# A nanobody against a pyridoxamine 5'-phosphate oxidase family protein

The surface covered by this nanobody, on a pyridoxamine 5'-phosphate oxidase family protein from Actinomycetes, comprised two helical stretches, a short piece of strand and adjoining loops. All structures and binding outcomes here came from computation, not experiment.

Target: MTGARLTELGRDEALKLLGSVELGRIVFTEHALPAIRPVNHIVDDEDVIIRSHTGAALTSSVDTVVAYEADDIDPRTHTGWSVIITGIARKVTDEAAIARYERALQPWVDRSMDQVLRIHAEFVTGFTLTGGPRG

Starting nanobody: QVQLVESGGGLVQPGGRLRLSCAASGFTFSTAHMQWYRQSPGTERELVAAINPYNLKTDYGDSVKGRFTISRDNAKTTVYLEMNSLKPEDTATYYCSAWRRLEDYWGRGTQVTVSS

Modelled complex:
């Protein structure tokens, strides 16, 4: 049985795949420890846009270097992709942009006091898994 | 130079159908979030439909959900609005809209009139 093949993704292809899913994980430092939180996202050009609750959970990530990861790997076929971006998380403050992003993120629960964060994809890494049950 | 040019509007009887088109140029269409808005005289513009450029997920205003369908064609740089089961209250000027980062773009609009 031939195993799955890894192929590295180019920047544009990785960002397209990242935008094709709605769920990922922000990775940041909280009180000198690594923290990981699942969040919903969209992609706007080269930025990852996320919505967070107001409060301490993601406050530590604002104006810091973070990573953001999303993937879509089928455990049955061992095919799919994974993408990580690295950049600085910034709070979005423009009211028109906030309104557009909140509408586009279509929250699973309506939470009127949420923050909108932007992570510019300064560095992008990713891979695809290709191949299959052919042995 | 950015352009959004709507077409396909017109006069139609209640229960009828129309297909609006919006031809886009002058910006990167494949990564732009595209929308349709509408406005009747004396009212504010309201969102009719929106489509995400990456996953093609759609969103609709409550009054049109189930009757209207937004779609996009990146090869033709065009966004569409299929309007079915039209009602007199759908009478409005329909505007194509796009946003990408901090840039907002608007078309000049196309008139849709639903009248007996």
């Amino acid at each position: 049985m031939t195993g799955a093949r890894l192929t590295e993704l180019g920047r544009d292809e990785a960002l397209k795949l990242l935008g094709s899913v709605e769920l990922g994980r922000i990775v940041f430092t909280e009180h000198a420890l690594p923290a990981i939180r699942p969040v919903n996202h969209i992609v706007d050009d080269e930025d990852v846009i996320i919505r967070s609750h107001t409060g301490a959970a993601l406050t530590s990530s604002v104006d810091t270097v973070v990573a953001y990861e999303a993937d879509d790997i089928d455990p049955r076929t061992h095919t799919g992709w994974s993408v990580i971006i690295t950049g600085i998380a910034r709070k979005v403050t423009d009211e028109a942009a906030i309104a557009r992003y909140e509408r586009a993120l279509q929250p699973w629960v309506d939470r009127s006091m949420d923050q909108v964060l932007r992570i510019h994809a300064e560095f992008v890494t990713g891979f695809t898994l290709t191949g299959g049950p052919r042995g | 130079q950015v352009q959004l040019v709507e077409s396909g509007g017109g006069l139609v009887q209640p229960g009828g159908r129309l297909r609006l088109s919006c031809a886009a140029s002058g910006f990167t269409f494949s990564t732009a979030h595209m929308q349709w808005y509408r406005q009747s005289p004396g009212t504010e513009r309201e969102l009719v439909a929106a489509i995400n450029p990456y996953n093609l997920k759609t969103d609709y205003g409550d009054s049109v959900k189930g009757r209207f369908t937004i779609s996009r064609d990146n090869a033709k740089t065009t966004v569409y609005l299929e309007m079915n089961s039209l009602k007199p209250e759908d009478t409005a000027t329909y505007y194509c809209s796009a946003w990408r980062r901090l840039e907002d773009y608007w078309g000049r609009g196309t008139q849709v009139t639903v009248s007996s």

Numbering runs sequentially along each chain, without antibody conventions. On the target, Ile42, Val43 and Asp44 formed the strand, Glu22 and Asp45 lay in loops, and the helices ran through Leu15 to Ser20 and Arg100 to Ala104. Each trial altered the best binder so far, called the working design, and was compared with it.

Trial 1. Arg100Gly/Asp104Ser, both in CDR3, was predicted to help binding. The binder's Arg100 had formed a salt bridge with target Asp45, and its Asp104 another with target Arg100. Both bridges disappeared, and the binder's Arg101 lost a backbone hydrogen bond to target Asp44 and its packing against Asp45. These losses did not explain the gain, but the variant became the working design.

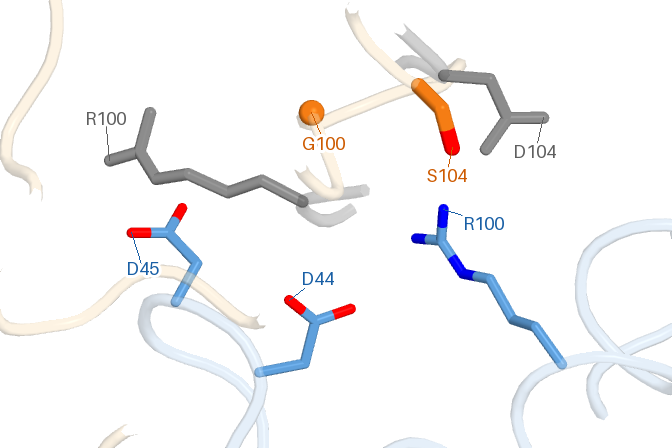
Arg100Gly/Asp104Ser beside target Asp44, Asp45 and Arg100, with old side chains gray, new ones orange and target residues blue. Throughout, dashed lines are the polar contacts of just the one model drawn; the text goes by what most predictions agree on, which may be fewer bonds.

Trial 2. His33Tyr/Gly100Arg/Arg101Gly bound more tightly in the model. In CDR1, tyrosine kept histidine's hydrogen bond to the backbone of target Val43. The restored Arg100 took over the salt bridge to target Asp45 from Arg101, while Gly101 made backbone hydrogen bonds to target Asp44 and Arg100. This arrangement may have outweighed the loss of two contacts, binder Tyr60 with target Arg103 and binder Trp99 with target Ile42. All three swaps were carried forward.

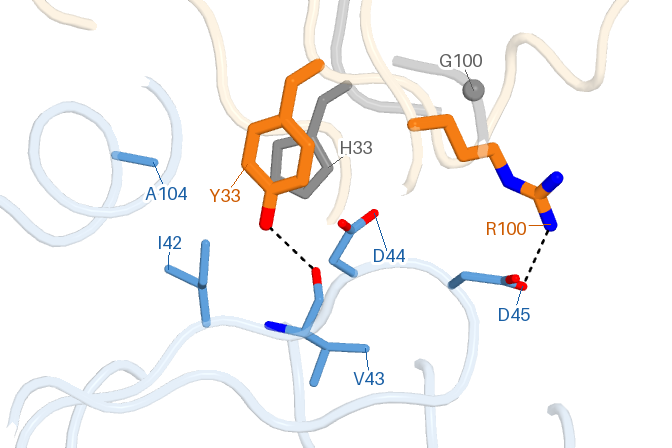
His33Tyr and Gly100Arg with target Ile42, Val43, Asp44, Asp45 and Ala104.

Trial 3. Asp59Glu/Arg100Ile/Ser104Gln was predicted to hurt binding badly, and no reliable complex emerged. Asp59, in CDR2, had rested against target Gln106, while Ser104 had only grazed the target. Isoleucine could not replace the salt bridge to target Asp45, a possible cost, although trial 1 had improved without arginine here when Arg101 still supplied that charge.

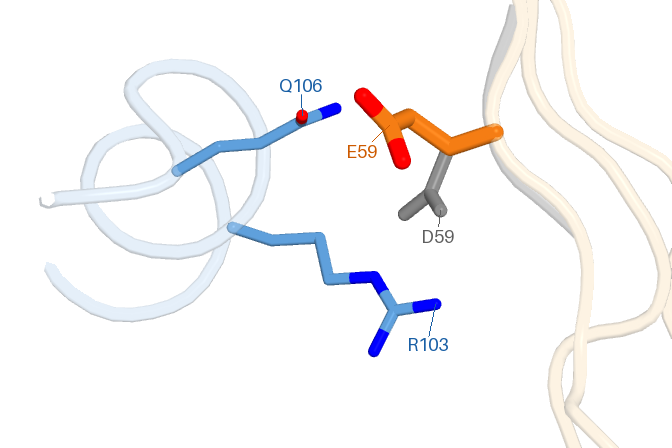
Asp59Glu, laid onto the earlier design's pose, with target Arg103 and Gln106.

Trial 4. Asp59Met/Arg100Gly/Ser104Gly seemed, by prediction, very damaging, and its placement was uncertain. Glycine at binder position 100 had been acceptable beside Arg101, but now neither position offered a positive charge to target Asp45. That may have mattered, as may the change to a nonpolar side chain beside target Gln106.

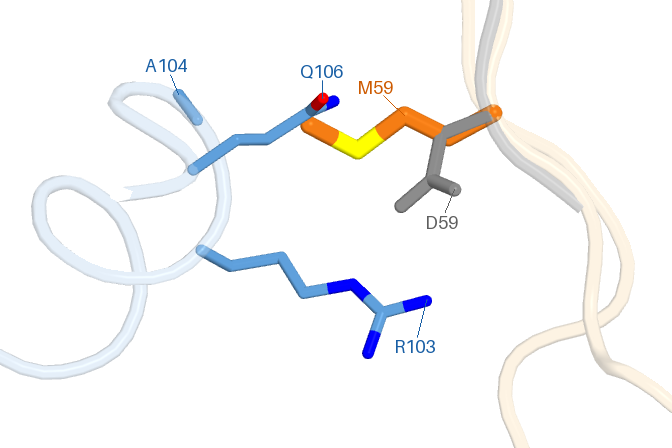
Asp59Met, laid onto the earlier design's pose, with target Arg103, Ala104 and Gln106.

Trial 5. Gly101Leu/Leu102Val/Glu103Arg was expected to bind far more loosely, with no dependable docking. Of these CDR3 residues, only Gly101 had been firmly engaged, through its backbone bonds to target Asp44 and Arg100. Leucine may have disturbed them, though bulk alone was an inadequate explanation, since the starting arginine had made the same bonds.

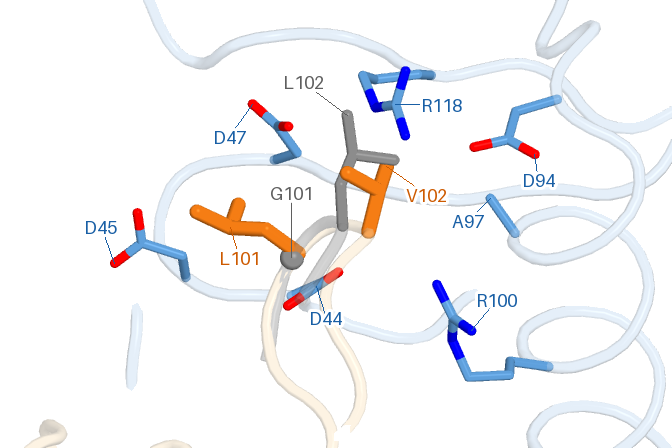
Gly101Leu and Leu102Val with target residues including Asp44, Asp45, Arg100 and Arg118.

Trial 6. Tyr33Ile/Tyr54Trp sharply weakened predicted binding and left the complex unresolved. Isoleucine had no side-chain group able to hydrogen-bond to the backbone of target Val43. Tyr54, in CDR2, had lain against target Lys16, Gly19 and Val43, where the larger indole may have fitted poorly.

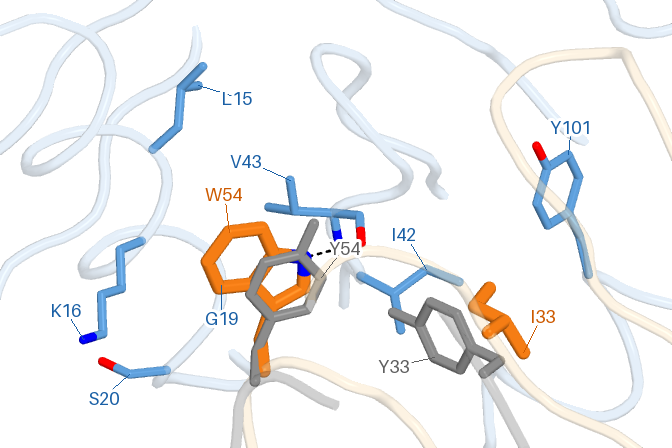
Tyr54Trp and Tyr33Ile with target residues including Lys16, Gly19, Ile42 and Val43.

Trial 7. Asn55Asp/Arg100Pro/Leu102Pro came out far worse in the calculation, without a trustworthy pose. Asn55 had touched target Ser20, and aspartate would bring a negative charge near target Glu22. The two prolines removed the arginine that paired with target Asp45 and may also have distorted CDR3.

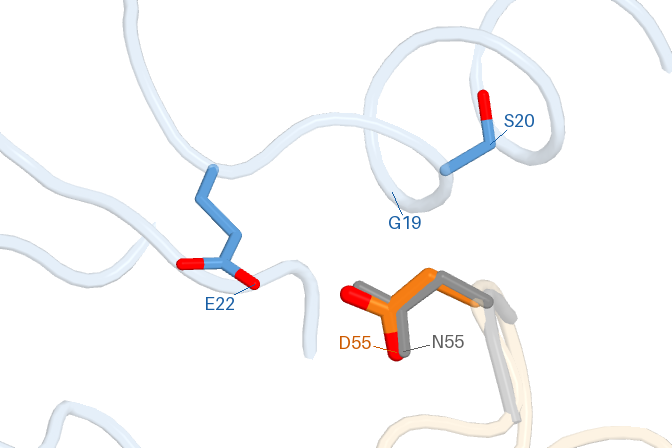
Asn55Asp, laid onto the earlier design's pose, with target Gly19, Ser20 and Glu22.

Trial 8. Tyr54Arg/Lys57Leu/Leu102Lys was modelled as a much looser binder with no settled position. It replaced the ring lying against target Lys16 with a like charge, and removed the lysine that had formed a salt bridge with target Glu22. Either CDR2 swap could have been costly, whereas Leu102 had made only glancing contact.

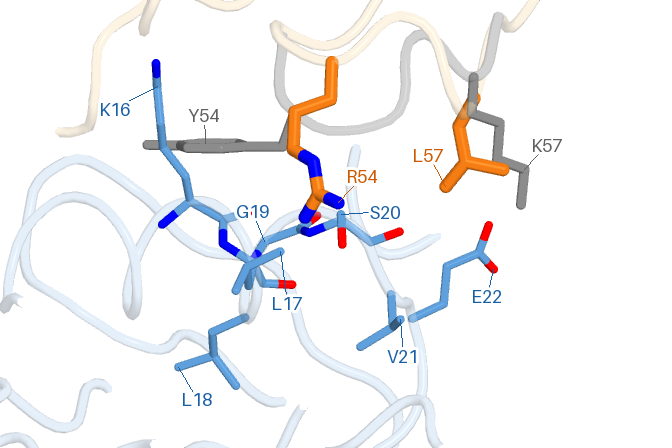
Tyr54Arg and Lys57Leu, laid onto the earlier design's pose, with target Lys16 through Glu22.

Trial 9. Asn52Phe/Asp59Gln/Ser104Glu seemed not to matter for predicted binding. Phe52 packed against target Ala104, where asparagine had only brushed Gly19 and Ile42. Gln59 hydrogen-bonded to the backbone of target Arg103, Glu104 formed a salt bridge with target Arg100, and Leu102 reached target Asp94. However, the binder's Trp99 lost its contact with Ala104, perhaps offsetting these gains. The working design stayed unchanged.

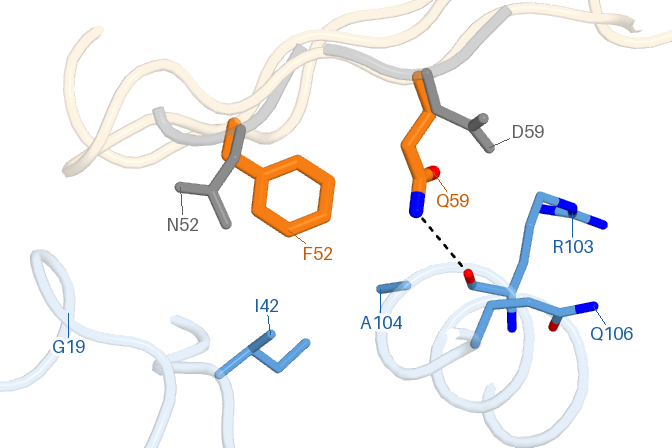
Asp59Gln and Asn52Phe with target Gly19, Ile42, Arg103, Ala104 and Gln106.

Trial 10. Tyr33Ser/Trp99Ser was predicted to be severely harmful, and the binder could not be placed reliably. Trp99, in CDR3, had spanned target Asp44, Arg100, Tyr101 and Ala104. Serine could cover little of that surface, and at binder position 33 it was probably too short to reach the Val43 backbone.

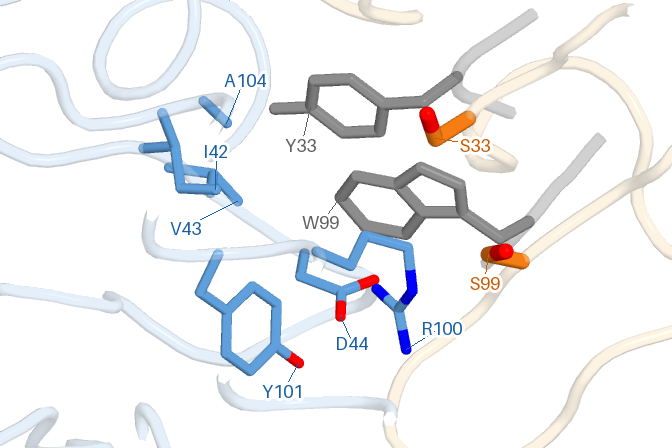
Trp99Ser and Tyr33Ser with target Ile42, Val43, Asp44, Arg100, Tyr101 and Ala104.

Trial 11. Tyr33Trp/Tyr54Phe/Trp99Phe bound much more loosely in the model. Trp33 kept the bond to target Val43 and added packing on Ile42 and Ala104, Phe54 kept tyrosine's packing partners, and Phe99 no longer reached Ala104. In the framework, Leu47 moved from target Arg103 to Trp108, and Tyr37 bonded to Arg103. The exchanged rings may have shifted the binder, but the contacts did not account for so large a decline.

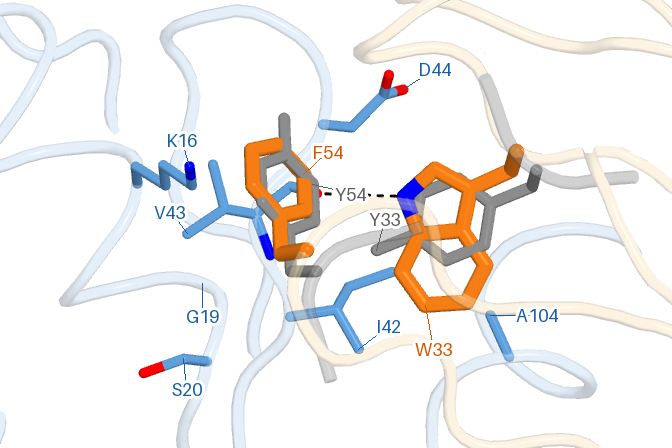
Tyr54Phe and Tyr33Trp with target residues including Lys16, Gly19, Ile42, Val43 and Ala104.

Trial 12. Tyr54Trp/Asn55Asp/Glu103Phe greatly reduced computed binding and gave no convincing complex. Glu103 had lacked a steady partner, so suspicion fell on the larger ring against target Lys16 and Gly19 and the new acid beside Ser20. Both swaps had appeared in earlier setbacks, though never alone.

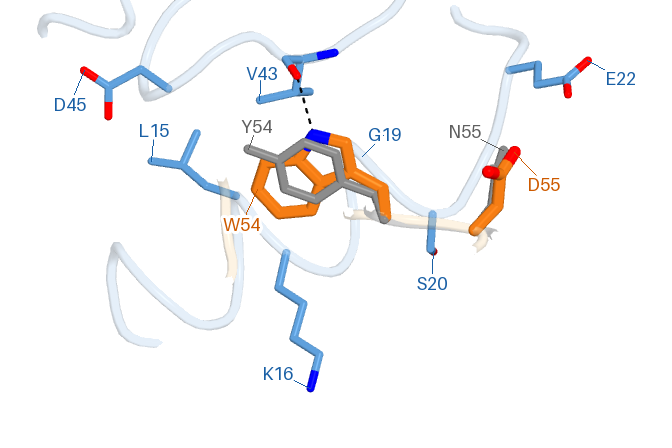
Tyr54Trp and Asn55Asp with target residues including Lys16, Gly19, Ser20 and Glu22.

Trial 13. Asn55Pro/Arg100Lys/Gly101Ala was predicted to hurt binding greatly, leaving the pose in doubt. Lysine preserved the charge facing target Asp45, but with less reach and fewer hydrogen-bond donors than arginine. Alanine may have altered the backbone bonded to target Asp44 and Arg100, and proline may have reshaped CDR2 at target Ser20.

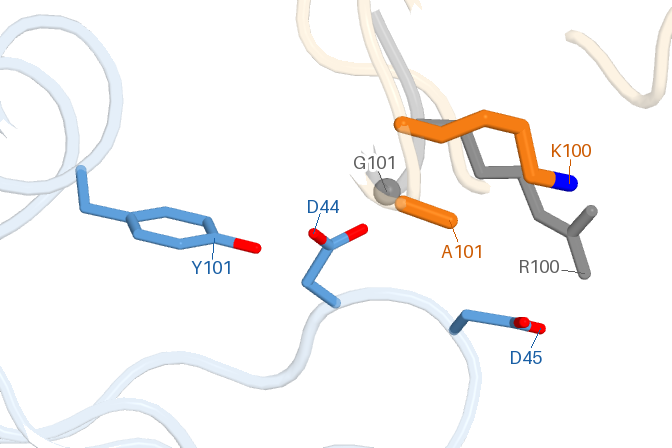
Gly101Ala and Arg100Lys with target Asp44, Asp45 and Tyr101.

Trial 14. Asn55Arg/Gly101Met/Leu102Ile was expected to bind far less well, with no credible placement. Arginine put a long side chain where asparagine had met target Ser20. Methionine, like leucine and alanine before it, set a nonpolar group at binder position 101, near the acidic target Asp44 and Asp45, which may have been a poor match.

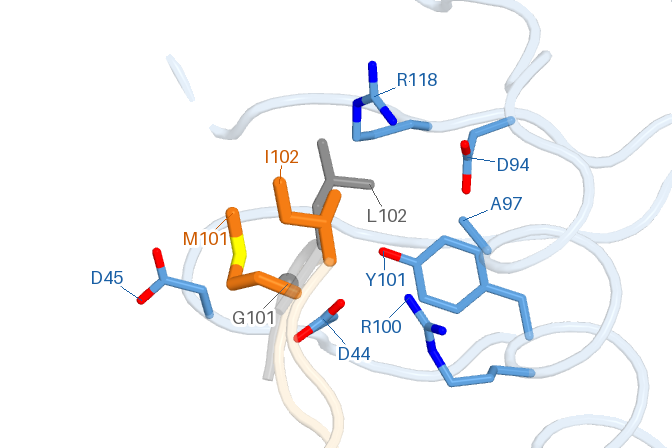
Gly101Met and Leu102Ile with target residues including Asp44, Asp45, Arg100 and Arg118.

Trial 15. Leu102Ser/Glu103Asp/Ser104Asp helped predicted binding. Asp104 regained the salt bridge to target Arg100, which serine had merely skimmed. Ser102, like leucine, scarcely met the target, and Asp103 had no steady partner. The bridge was a plausible contributor, although losing it in trial 1 had accompanied a gain and forming one in trial 9 had brought no net benefit. All three swaps were kept.

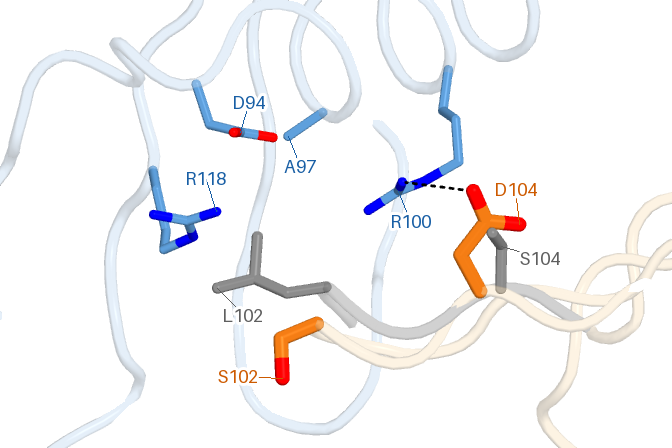
Leu102Ser and Ser104Asp with target Asp94, Ala97, Arg100 and Arg118.

The design from trial 15 was the best overall, with a confidently modelled interface and far better predicted binding than the start. Its net changes were His33Tyr/Arg101Gly/Leu102Ser/Glu103Asp.

Final nanobody: QVQLVESGGGLVQPGGRLRLSCAASGFTFSTAYMQWYRQSPGTERELVAAINPYNLKTDYGDSVKGRFTISRDNAKTTVYLEMNSLKPEDTATYYCSAWRGSDDYWGRGTQVTVSS

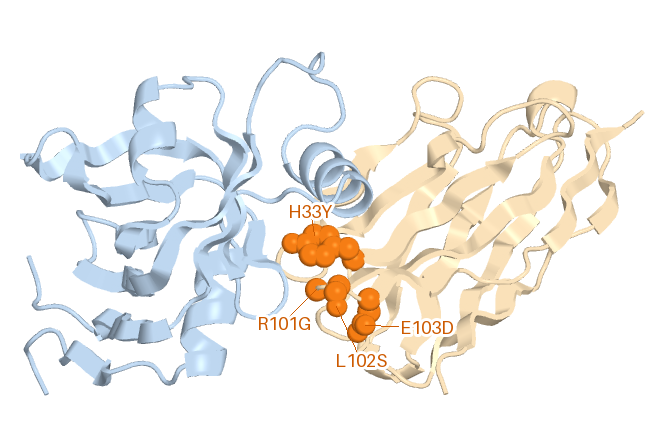
The final complex, with the target pale blue, the binder pale orange and side chains that differ from the start as orange spheres.

The predictions favored a binder with three aromatic anchors: Tyr33 bonding to the target's Val43 backbone and packing on Ala104, Tyr54 against Lys16, Gly19 and Val43, and Trp99 across Asp44, Arg100, Tyr101 and Ala104. Around these they favored complementary charges, with binder Lys57 facing target Glu22, binder Arg100 facing target Asp45, and binder Asp104 facing target Arg100. The binder's Gly101 supplied backbone hydrogen bonds, while its Asn55 and Leu47 covered target Ser20 and Arg103. Small polar residues were acceptable at the loosely engaged binder positions 102 and 103.

Because swaps always came in groups, the warnings remained inferences. The predictions argued against replacing the aromatic anchors, even with other rings in combination, and against changing Asn55, placing a nonpolar side chain at binder position 101, or leaving target Asp45 without an arginine partner.